Scientist: The site is a largely helical surface where exposed leucines and a tyrosine lie among charged side chains, many of them acidic. How does a binder cover the greasy parts without burying charges unpaired? The target is a RelE/ParE family type II toxin from an Omnitrophica bacterium, and the binder is a nanobody, numbered sequentially rather than by an antibody scheme.

Target: MRVVKRPLARLDTLEIYAYLAEESEMAADRFLENLDKSYNRLLEFPLIGHEASLPFPEYAGLRVWHVPEFEDYLVFYIPHDEEIEVFRVLHGMRDIGSLF

Starting nanobody: QVQLVESGGGVVQTGDSLMLSCTVSGHIFDAYLLGWFRQTPRKQREFVAAILDDDDLAIYGNSVKGRFTVSRDNAKNMVYLRMNSLKPEDTAVYFCAVRRQSSTSSTTSPPSRYWGQGTQVTVSS

Structure prediction before any mutation:
């Protein structure tokens, strides 16, 4: 089982990295570490995130996971039989509206 | 043994362009981000630019966006920073860095990030 990241999720990750690195390279590194740990956790327990109740058909089955220690950051994903598909990585207070 | 060695620094005038190069020798397991930071005497080390190891997707610090371009040539083990429209505020020691993916559990425990030695860029007014 593997993690597949959509292009926009890869860009989201870089934008968060750059944002955090403007203040602290160590914070940016810790975010990447905890994001990667999140992916490993989702591979072990694909249904551990809560269901996102978004009104868009392309998001059917979408689930949400909070990044530990960076709890304002959310991983939006769909579990499949052999992979976790990551759609977005967003700041919940600031960015969740951009999904609409 | 991993070594990152920067070159191409120097003294230039405001408005000039400069290309920095970084030679990456040795093997870096699970390399993820290849990039550049800079350091001035009065400030903390500042993020400049990074590019994915396996994609042309790049991201830039706000102060350099639109002026600097990061790139890489994995076949040559090189990372580059093209700096255009240089300003006195760009004066700094520039460090090449390579960040590994942190999820790899390794019994060898290699470093999460590798740093170069730095190269000085000085922009005169």
């Amino acid at each position: 089982m593997r993690v597949v990241k959509r292009p926009l999720a890869r860009l989201d990750t870089l934008e968060i990295y750059a944002y955090l690195a403007e203040e602290s390279e160590m914070a940016a590194d810790r975010f990447l570490e905890n994001l990667d740990k999140s992916y490993n956790r989702l591979l072990e327990f694909p249904l551990i995130g809560h269901e996102a109740s978004l009104p868009f058909p392309e998001y059917a089955g979408l689930r949400v996971w909070h990044v530990p220690e960076f709890e304002d950051y959310l991983v939006f994903y769909i579990p499949h039989d052999e992979e976790i598909e990551v759609f977005r990585v967003l700041h919940g207070m600031r960015d969740i509206g951009s999904l609409f | 043994q991993v070594q990152l060695v920067e070159s191409g620094g120097g003294v230039v005038q405001t408005g000039d362009s400069l290309m920095l190069s970084c030679t990456v020798s040795g093997h870096i397991f699970d390399a993820y981000l290849l990039g550049w930071f800079r350091q001035t005497p009065r400030k903390q080390r500042e993020f400049v630019a990074a590019i994915l190891d396996d994609d042309d997707l790049a991201i830039y610090g706000n102060s350099v966006k639109g002026r600097f371009t990061v790139s890489r040539d994995n076949a040559k083990n090189m990372v580059y920073l093209r700096m255009n429209s240089l300003k006195p505020e760009d004066t700094a020691v520039y460090f090449c860095a390579v960040r590994r993916q942190s999820s790899t559990s390794s019994t060898t425990s290699p470093p999460s990030r590798y740093w170069g030695q730095g190269t000085q860029v000085t922009v005169s007014s």

Colleague: Every structure here, and every gain, loss or tie, is a computational estimate rather than a measurement. Each variant is built on the incumbent, the best design so far, and compared with it.

Scientist: If the starting design acquires L33F in CDR1, which way does binding move?

Colleague: Sharply downward, by prediction. The binder's Leu33 packs against target Leu14 and Tyr17, and with phenylalanine no reliable pose emerges. The ring may not fit these particular surroundings, though the contacts cannot show why.

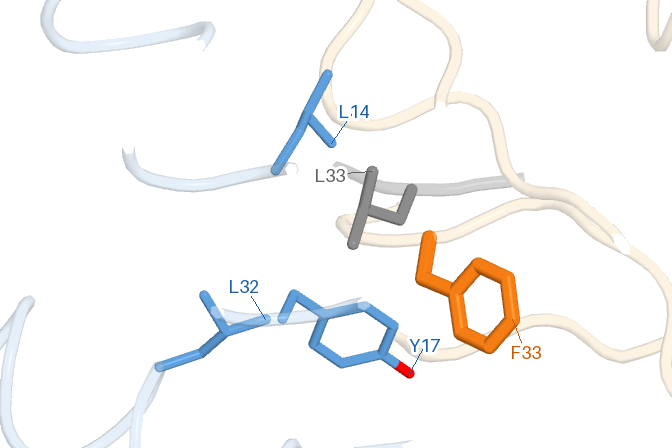
L33F beside target Leu14, Tyr17 and Leu32, with the old side chain gray, the new orange and target residues blue. Here and below, any dashes link polar atoms that lie close in one sampled model; the description keeps to bonds found in a majority of the models.

Scientist: What is the impact of R113S in CDR3?

Colleague: Predicted binding falls steeply, leaving no dependable pose. The binder's Arg113 hydrogen-bonds to target Tyr17 and forms a salt bridge with Asp29. Serine probably lacks the reach and charge to replace it.

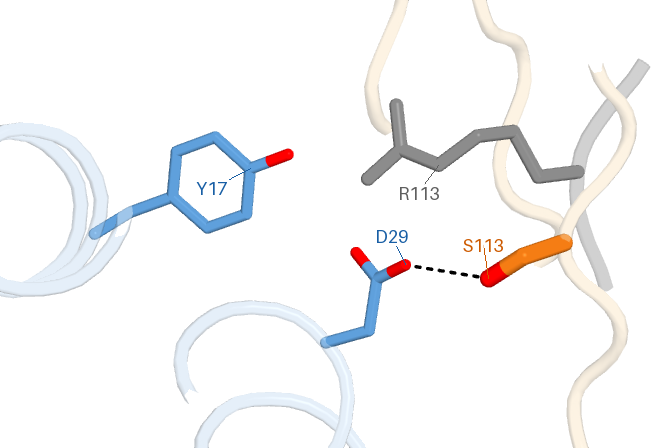
R113S with target Tyr17 and Asp29.

Scientist: Is L57M with R99S and S103H an improvement?

Colleague: No, a large predicted step backward. In CDR2, Leu57 covers target Arg10, Leu11 and Leu14. In CDR3, Arg99 pairs with target Asp29 and Ser103 makes a backbone hydrogen bond to Asp36. The lost charge is a suspect, but three changes and no settled pose leave the cause open.

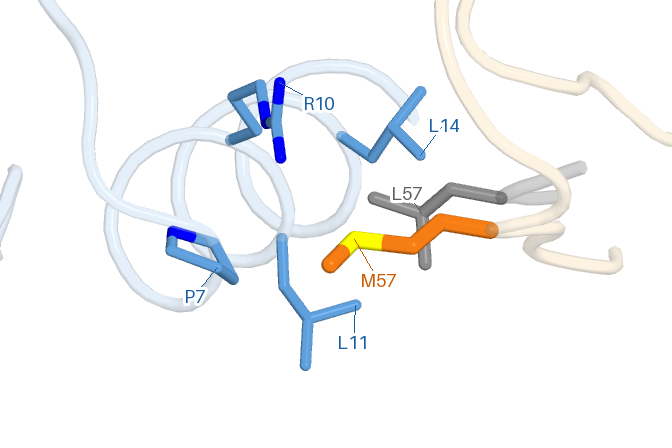
L57M near target Pro7, Arg10, Leu11 and Leu14.

Scientist: Where does L57P with S102L and S106R land?

Colleague: Far below the incumbent in the modelling, with its placement uncertain. Proline could distort CDR2 where Leu57 meets the target. In CDR3, Ser102 rests against target Glu33, while Ser106 has no consistent partner. Their effects cannot be separated.

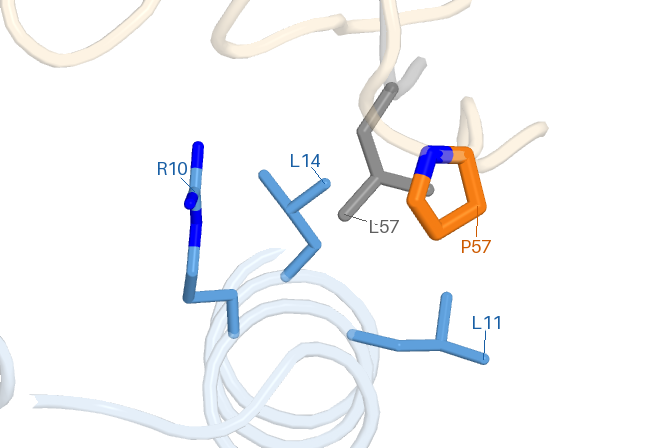
L57P near target Arg10, Leu11 and Leu14.

Scientist: Should L52D with D55I and S103V keep, gain or lose binding?

Colleague: It is expected to gain, and becomes the incumbent. In CDR2, position 52 trades packing on target Leu14 for a salt bridge with Arg10. Position 55 gives up its own bridge to Arg10 and packs against that residue and Pro7. Val103 loses the backbone bond to target Asp36 and only grazes Asn40, while the binder's Tyr32 picks up Asp36. Plausibly the arginine suits an acid at its tip and a hydrophobe along its stem, but no single change earns the credit.

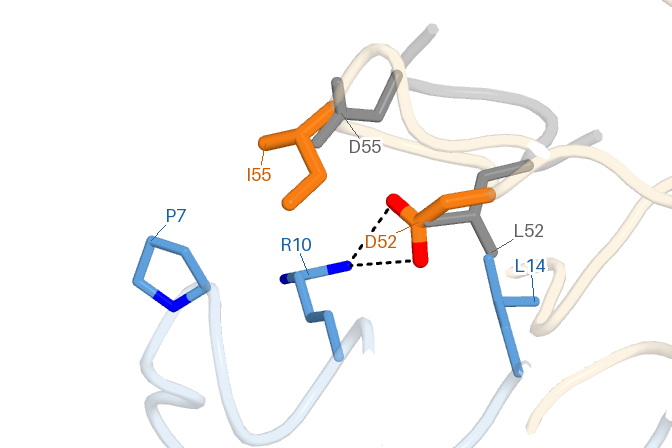
L52D and D55I around target Pro7, Arg10 and Leu14.

Scientist: Suppose this incumbent takes Y32R, D52K and S102L.

Colleague: Binding most likely drops a long way, and no trustworthy pose remains. CDR1's Tyr32 lies against target Leu32 and Asp36, and Ser102 now makes a backbone bond to Asp36. Lysine at 52 would also face target Arg10 with a like charge, which may contribute.

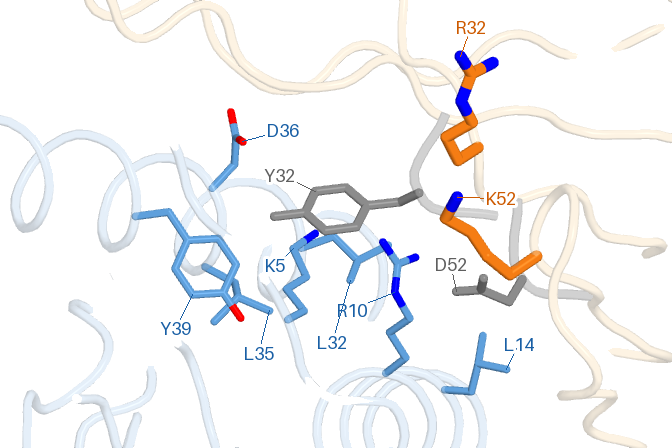
Y32R and D52K laid onto the earlier design's pose, near target Lys5, Arg10, Leu32 and Asp36.

Scientist: What does S102P do?

Colleague: Predicted binding decreases. Position 102 loses its backbone hydrogen bond to target Asp36, and the binder's Tyr32 loses its bond to that residue's backbone. Proline has no amide hydrogen and restricts the loop, either of which could explain this.

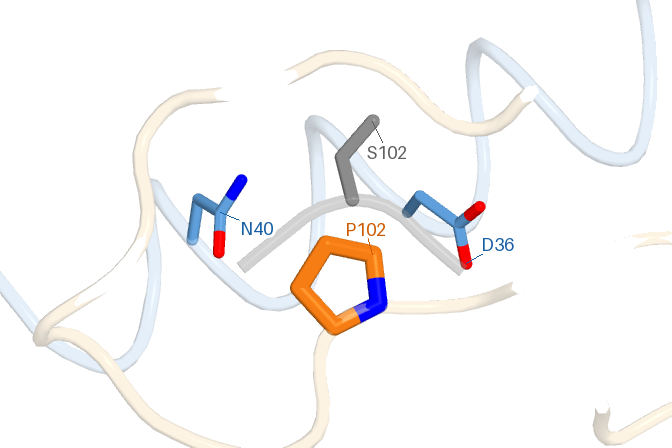
S102P beside target Asp36 and Asn40.

Scientist: Does L33V with D52N and R99D improve on the incumbent?

Colleague: No, it is predicted to be much worse and finds no convincing pose. Valine shortens the side chain touching target Tyr17, asparagine removes a charge facing Arg10, and Asp99 would confront target Asp29. Disrupting two salt bridges seems a likely cost.

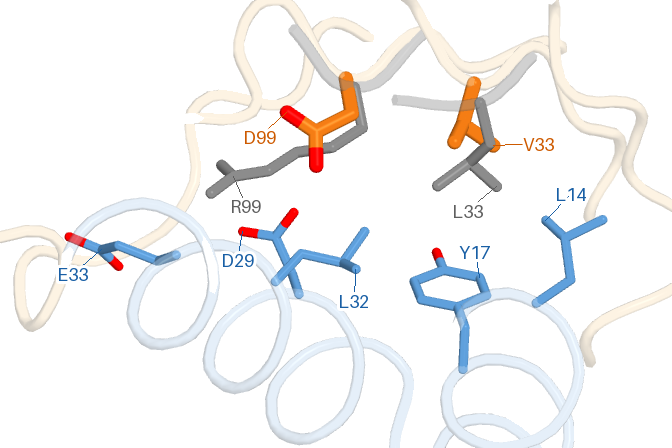
R99D and L33V laid onto the earlier design's pose, near target Tyr17, Asp29 and Leu32.

Scientist: Where do D52E, I59L and Q101E leave it?

Colleague: Far lower, by prediction, without a secure pose. Asp52 pairs with target Arg10, CDR2's Ile59 packs on Leu14, Glu15 and Ala18, and CDR3's Gln101 hydrogen-bonds to Lys5. The replacements look chemically mild, and the contacts do not explain the drop.

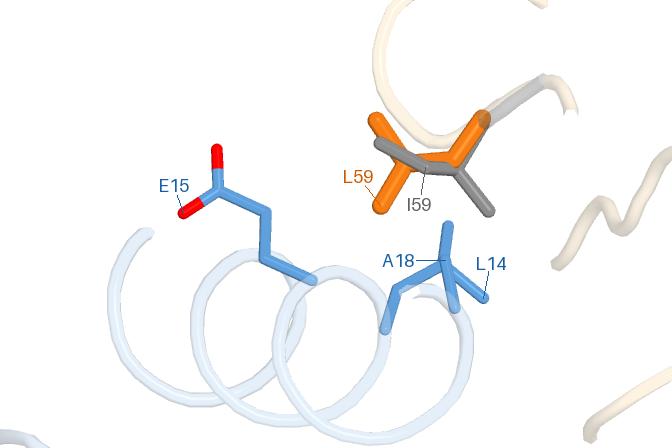
I59L against target Leu14, Glu15 and Ala18.

Scientist: Is Y32K with D52L and T104N expected to hold its binding?

Colleague: It is likely to lose a great deal, and its position is unresolved. It removes the ring lying on target Leu32 and the acid at Arg10, while CDR3's Thr104 only brushes Asn40. Leucine at 52 serves in the starting design, but there Asp55 also pairs with Arg10.

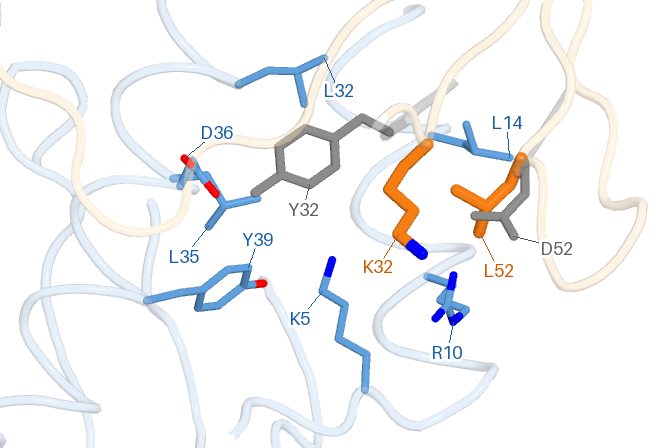
Y32K and D52L laid onto the earlier design's pose, near target Arg10, Leu14, Leu32 and Asp36.

Scientist: With L33I, which direction does binding go?

Colleague: Upward, most likely, so this is the new incumbent. Leucine here reaches only target Tyr17, whereas isoleucine touches both Tyr17 and Leu32. The binder's Tyr32 adds packing on Tyr39, though it loses its bond to the Asp36 backbone. Branching nearer the main chain seems to fit this hydrophobic patch better.

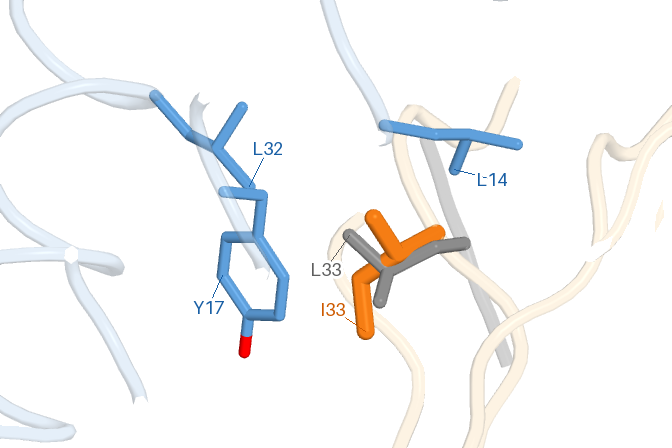
L33I among target Leu14, Tyr17 and Leu32.

Scientist: What is the effect of Y32R, D52G and S105A?

Colleague: Computed binding decreases heavily, with no credible pose. The ring packing on target Leu32, Asp36 and Tyr39 goes, as does the acid facing Arg10. Those losses probably matter more than CDR3's Ser105, which has no regular contact.

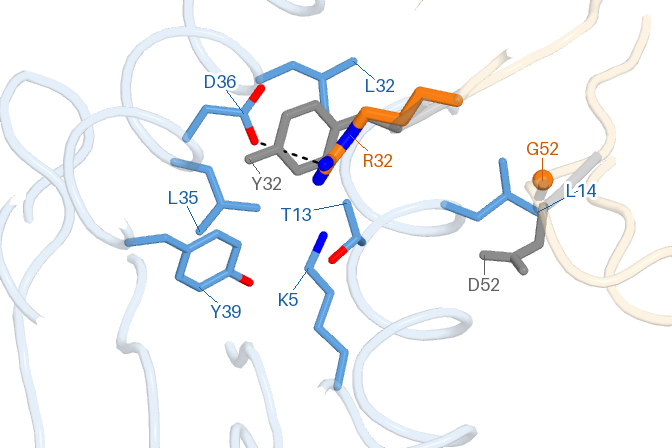
Y32R and D52G near target Leu14, Leu32, Asp36 and Tyr39.

Scientist: Is I33F with Q101S and S102Q an improvement?

Colleague: Yes, a predicted improvement, and it takes over as incumbent. Phe33 packs on target Leu14 and Tyr17, letting go of Leu32. Position 101 switches its hydrogen bond from target Lys5 to Asp36, and Gln102 makes backbone bonds to Asn40 as well as Asp36. The binder's Tyr32 leaves Tyr39 and gains Thr13 and Leu35. Phenylalanine at 33 fares badly in the starting design, so its fit apparently depends on the other residues present. The credit here belongs to the trio.

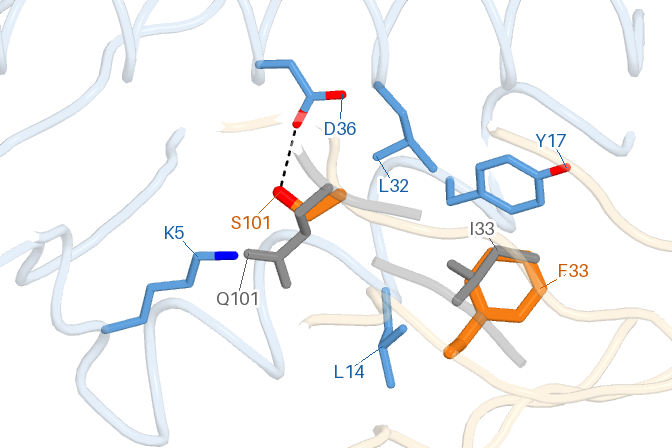
I33F and Q101S with target Lys5, Leu14, Tyr17, Leu32 and Asp36.

Scientist: How does I59L with S101G and R113M compare?

Colleague: It lands far below in the predictions, and the pose moves. Met113 touches target Tyr17 but cannot keep the arginine's salt bridges to Glu25 and Asp29. Gly101 drops the bond to Asp36, and Leu59 exchanges Ala18 for Leu11. The new packing apparently fails to repay the polar losses.

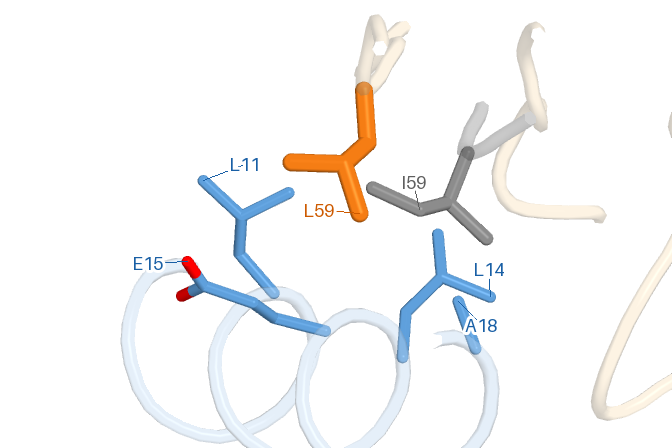
I59L with target Leu11, Leu14, Glu15 and Ala18.

Scientist: Would L57T keep, gain or lose binding?

Colleague: It is likely to keep about the same, and the incumbent stays. Leu57 packs on target Arg10 and Leu11, whereas threonine only skims Leu11 and Leu14. That packing appears dispensable in this design.

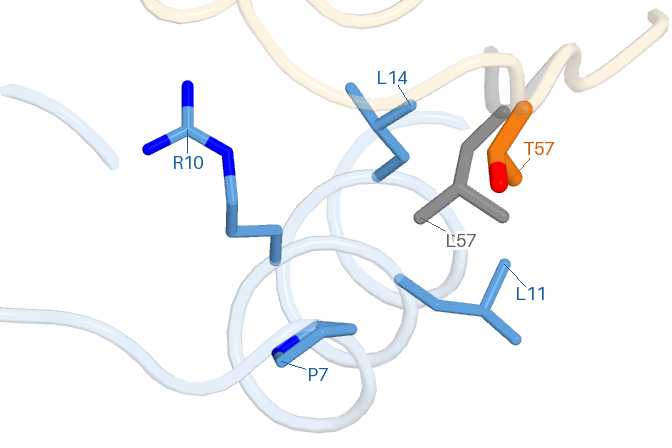
L57T near target Pro7, Arg10, Leu11 and Leu14.

Scientist: And if the incumbent acquires Y32R, D54Y and R113G?

Colleague: Predicted binding moves steeply downward. Arg32 forms a salt bridge with target Asp36, but sits near the positive Lys5 and gives up Thr13 and Leu35. CDR2's Tyr54 still packs on target Arg10 but loses the salt bridge, and Gly113 abandons Glu25 and Asp29. The new charge pairing seems poor compensation.

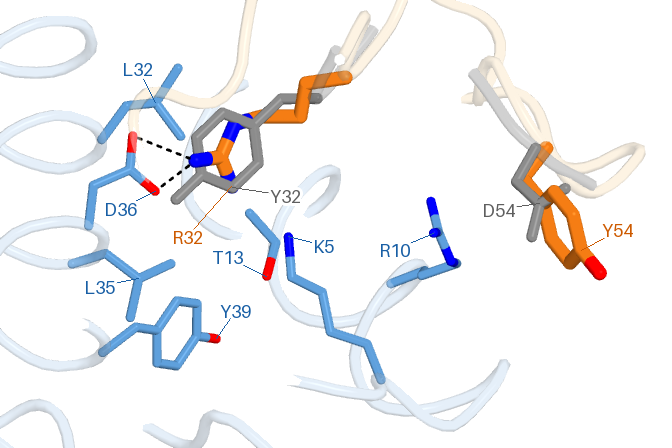
Y32R and D54Y near target Lys5, Arg10, Thr13, Leu35 and Asp36.

Scientist: Which design is best overall?

Colleague: The one carrying L33F, L52D, D55I, Q101S, S102Q and S103V. It is predicted to bind far better than the start, with a confidently modelled interface.

Its sequence: QVQLVESGGGVVQTGDSLMLSCTVSGHIFDAYFLGWFRQTPRKQREFVAAIDDDIDLAIYGNSVKGRFTVSRDNAKNMVYLRMNSLKPEDTAVYFCAVRRSQVTSSTTSPPSRYWGQGTQVTVSS

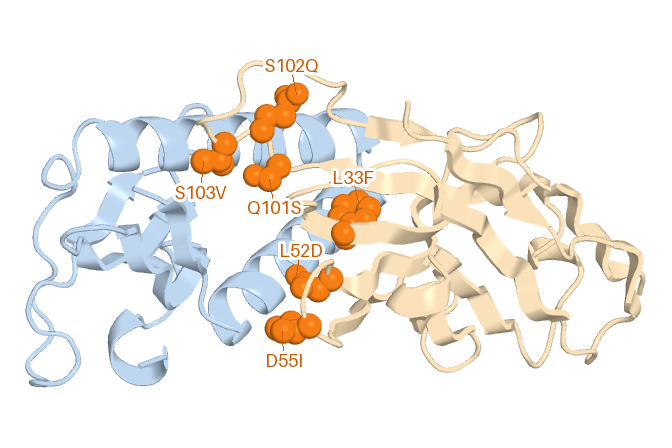
The whole final complex, target pale blue and binder pale orange, with side chains that differ from the start as orange spheres.

Scientist: So what does this target want from a binder?

Colleague: The predictions favor hydrophobic packing bordered by matched charges. The binder's Tyr32 covers target Thr13, Leu32 and Leu35, while Phe33, Ile59 and framework Phe37 and Phe47 cover the stretch around Leu14, Tyr17 and Ala18. Target Arg10 suits acids at binder positions 52 and 54, with a hydrophobe at 55. Target Glu25 and Asp29 suit the binder's arginines at 45, 99 and 113. CDR3 positions 101, 102 and 104 supply hydrogen bonds to target Asp36 and Asn40, mostly involving backbone.

Single changes argue against trimming Arg113 to serine or putting proline at 102. They also suggest that position 57 tolerates threonine and that 33 is sensitive to shape. The predictions further disfavor a positive charge at 32 and replacing Asp52 or Arg99, though that evidence comes only from combined changes.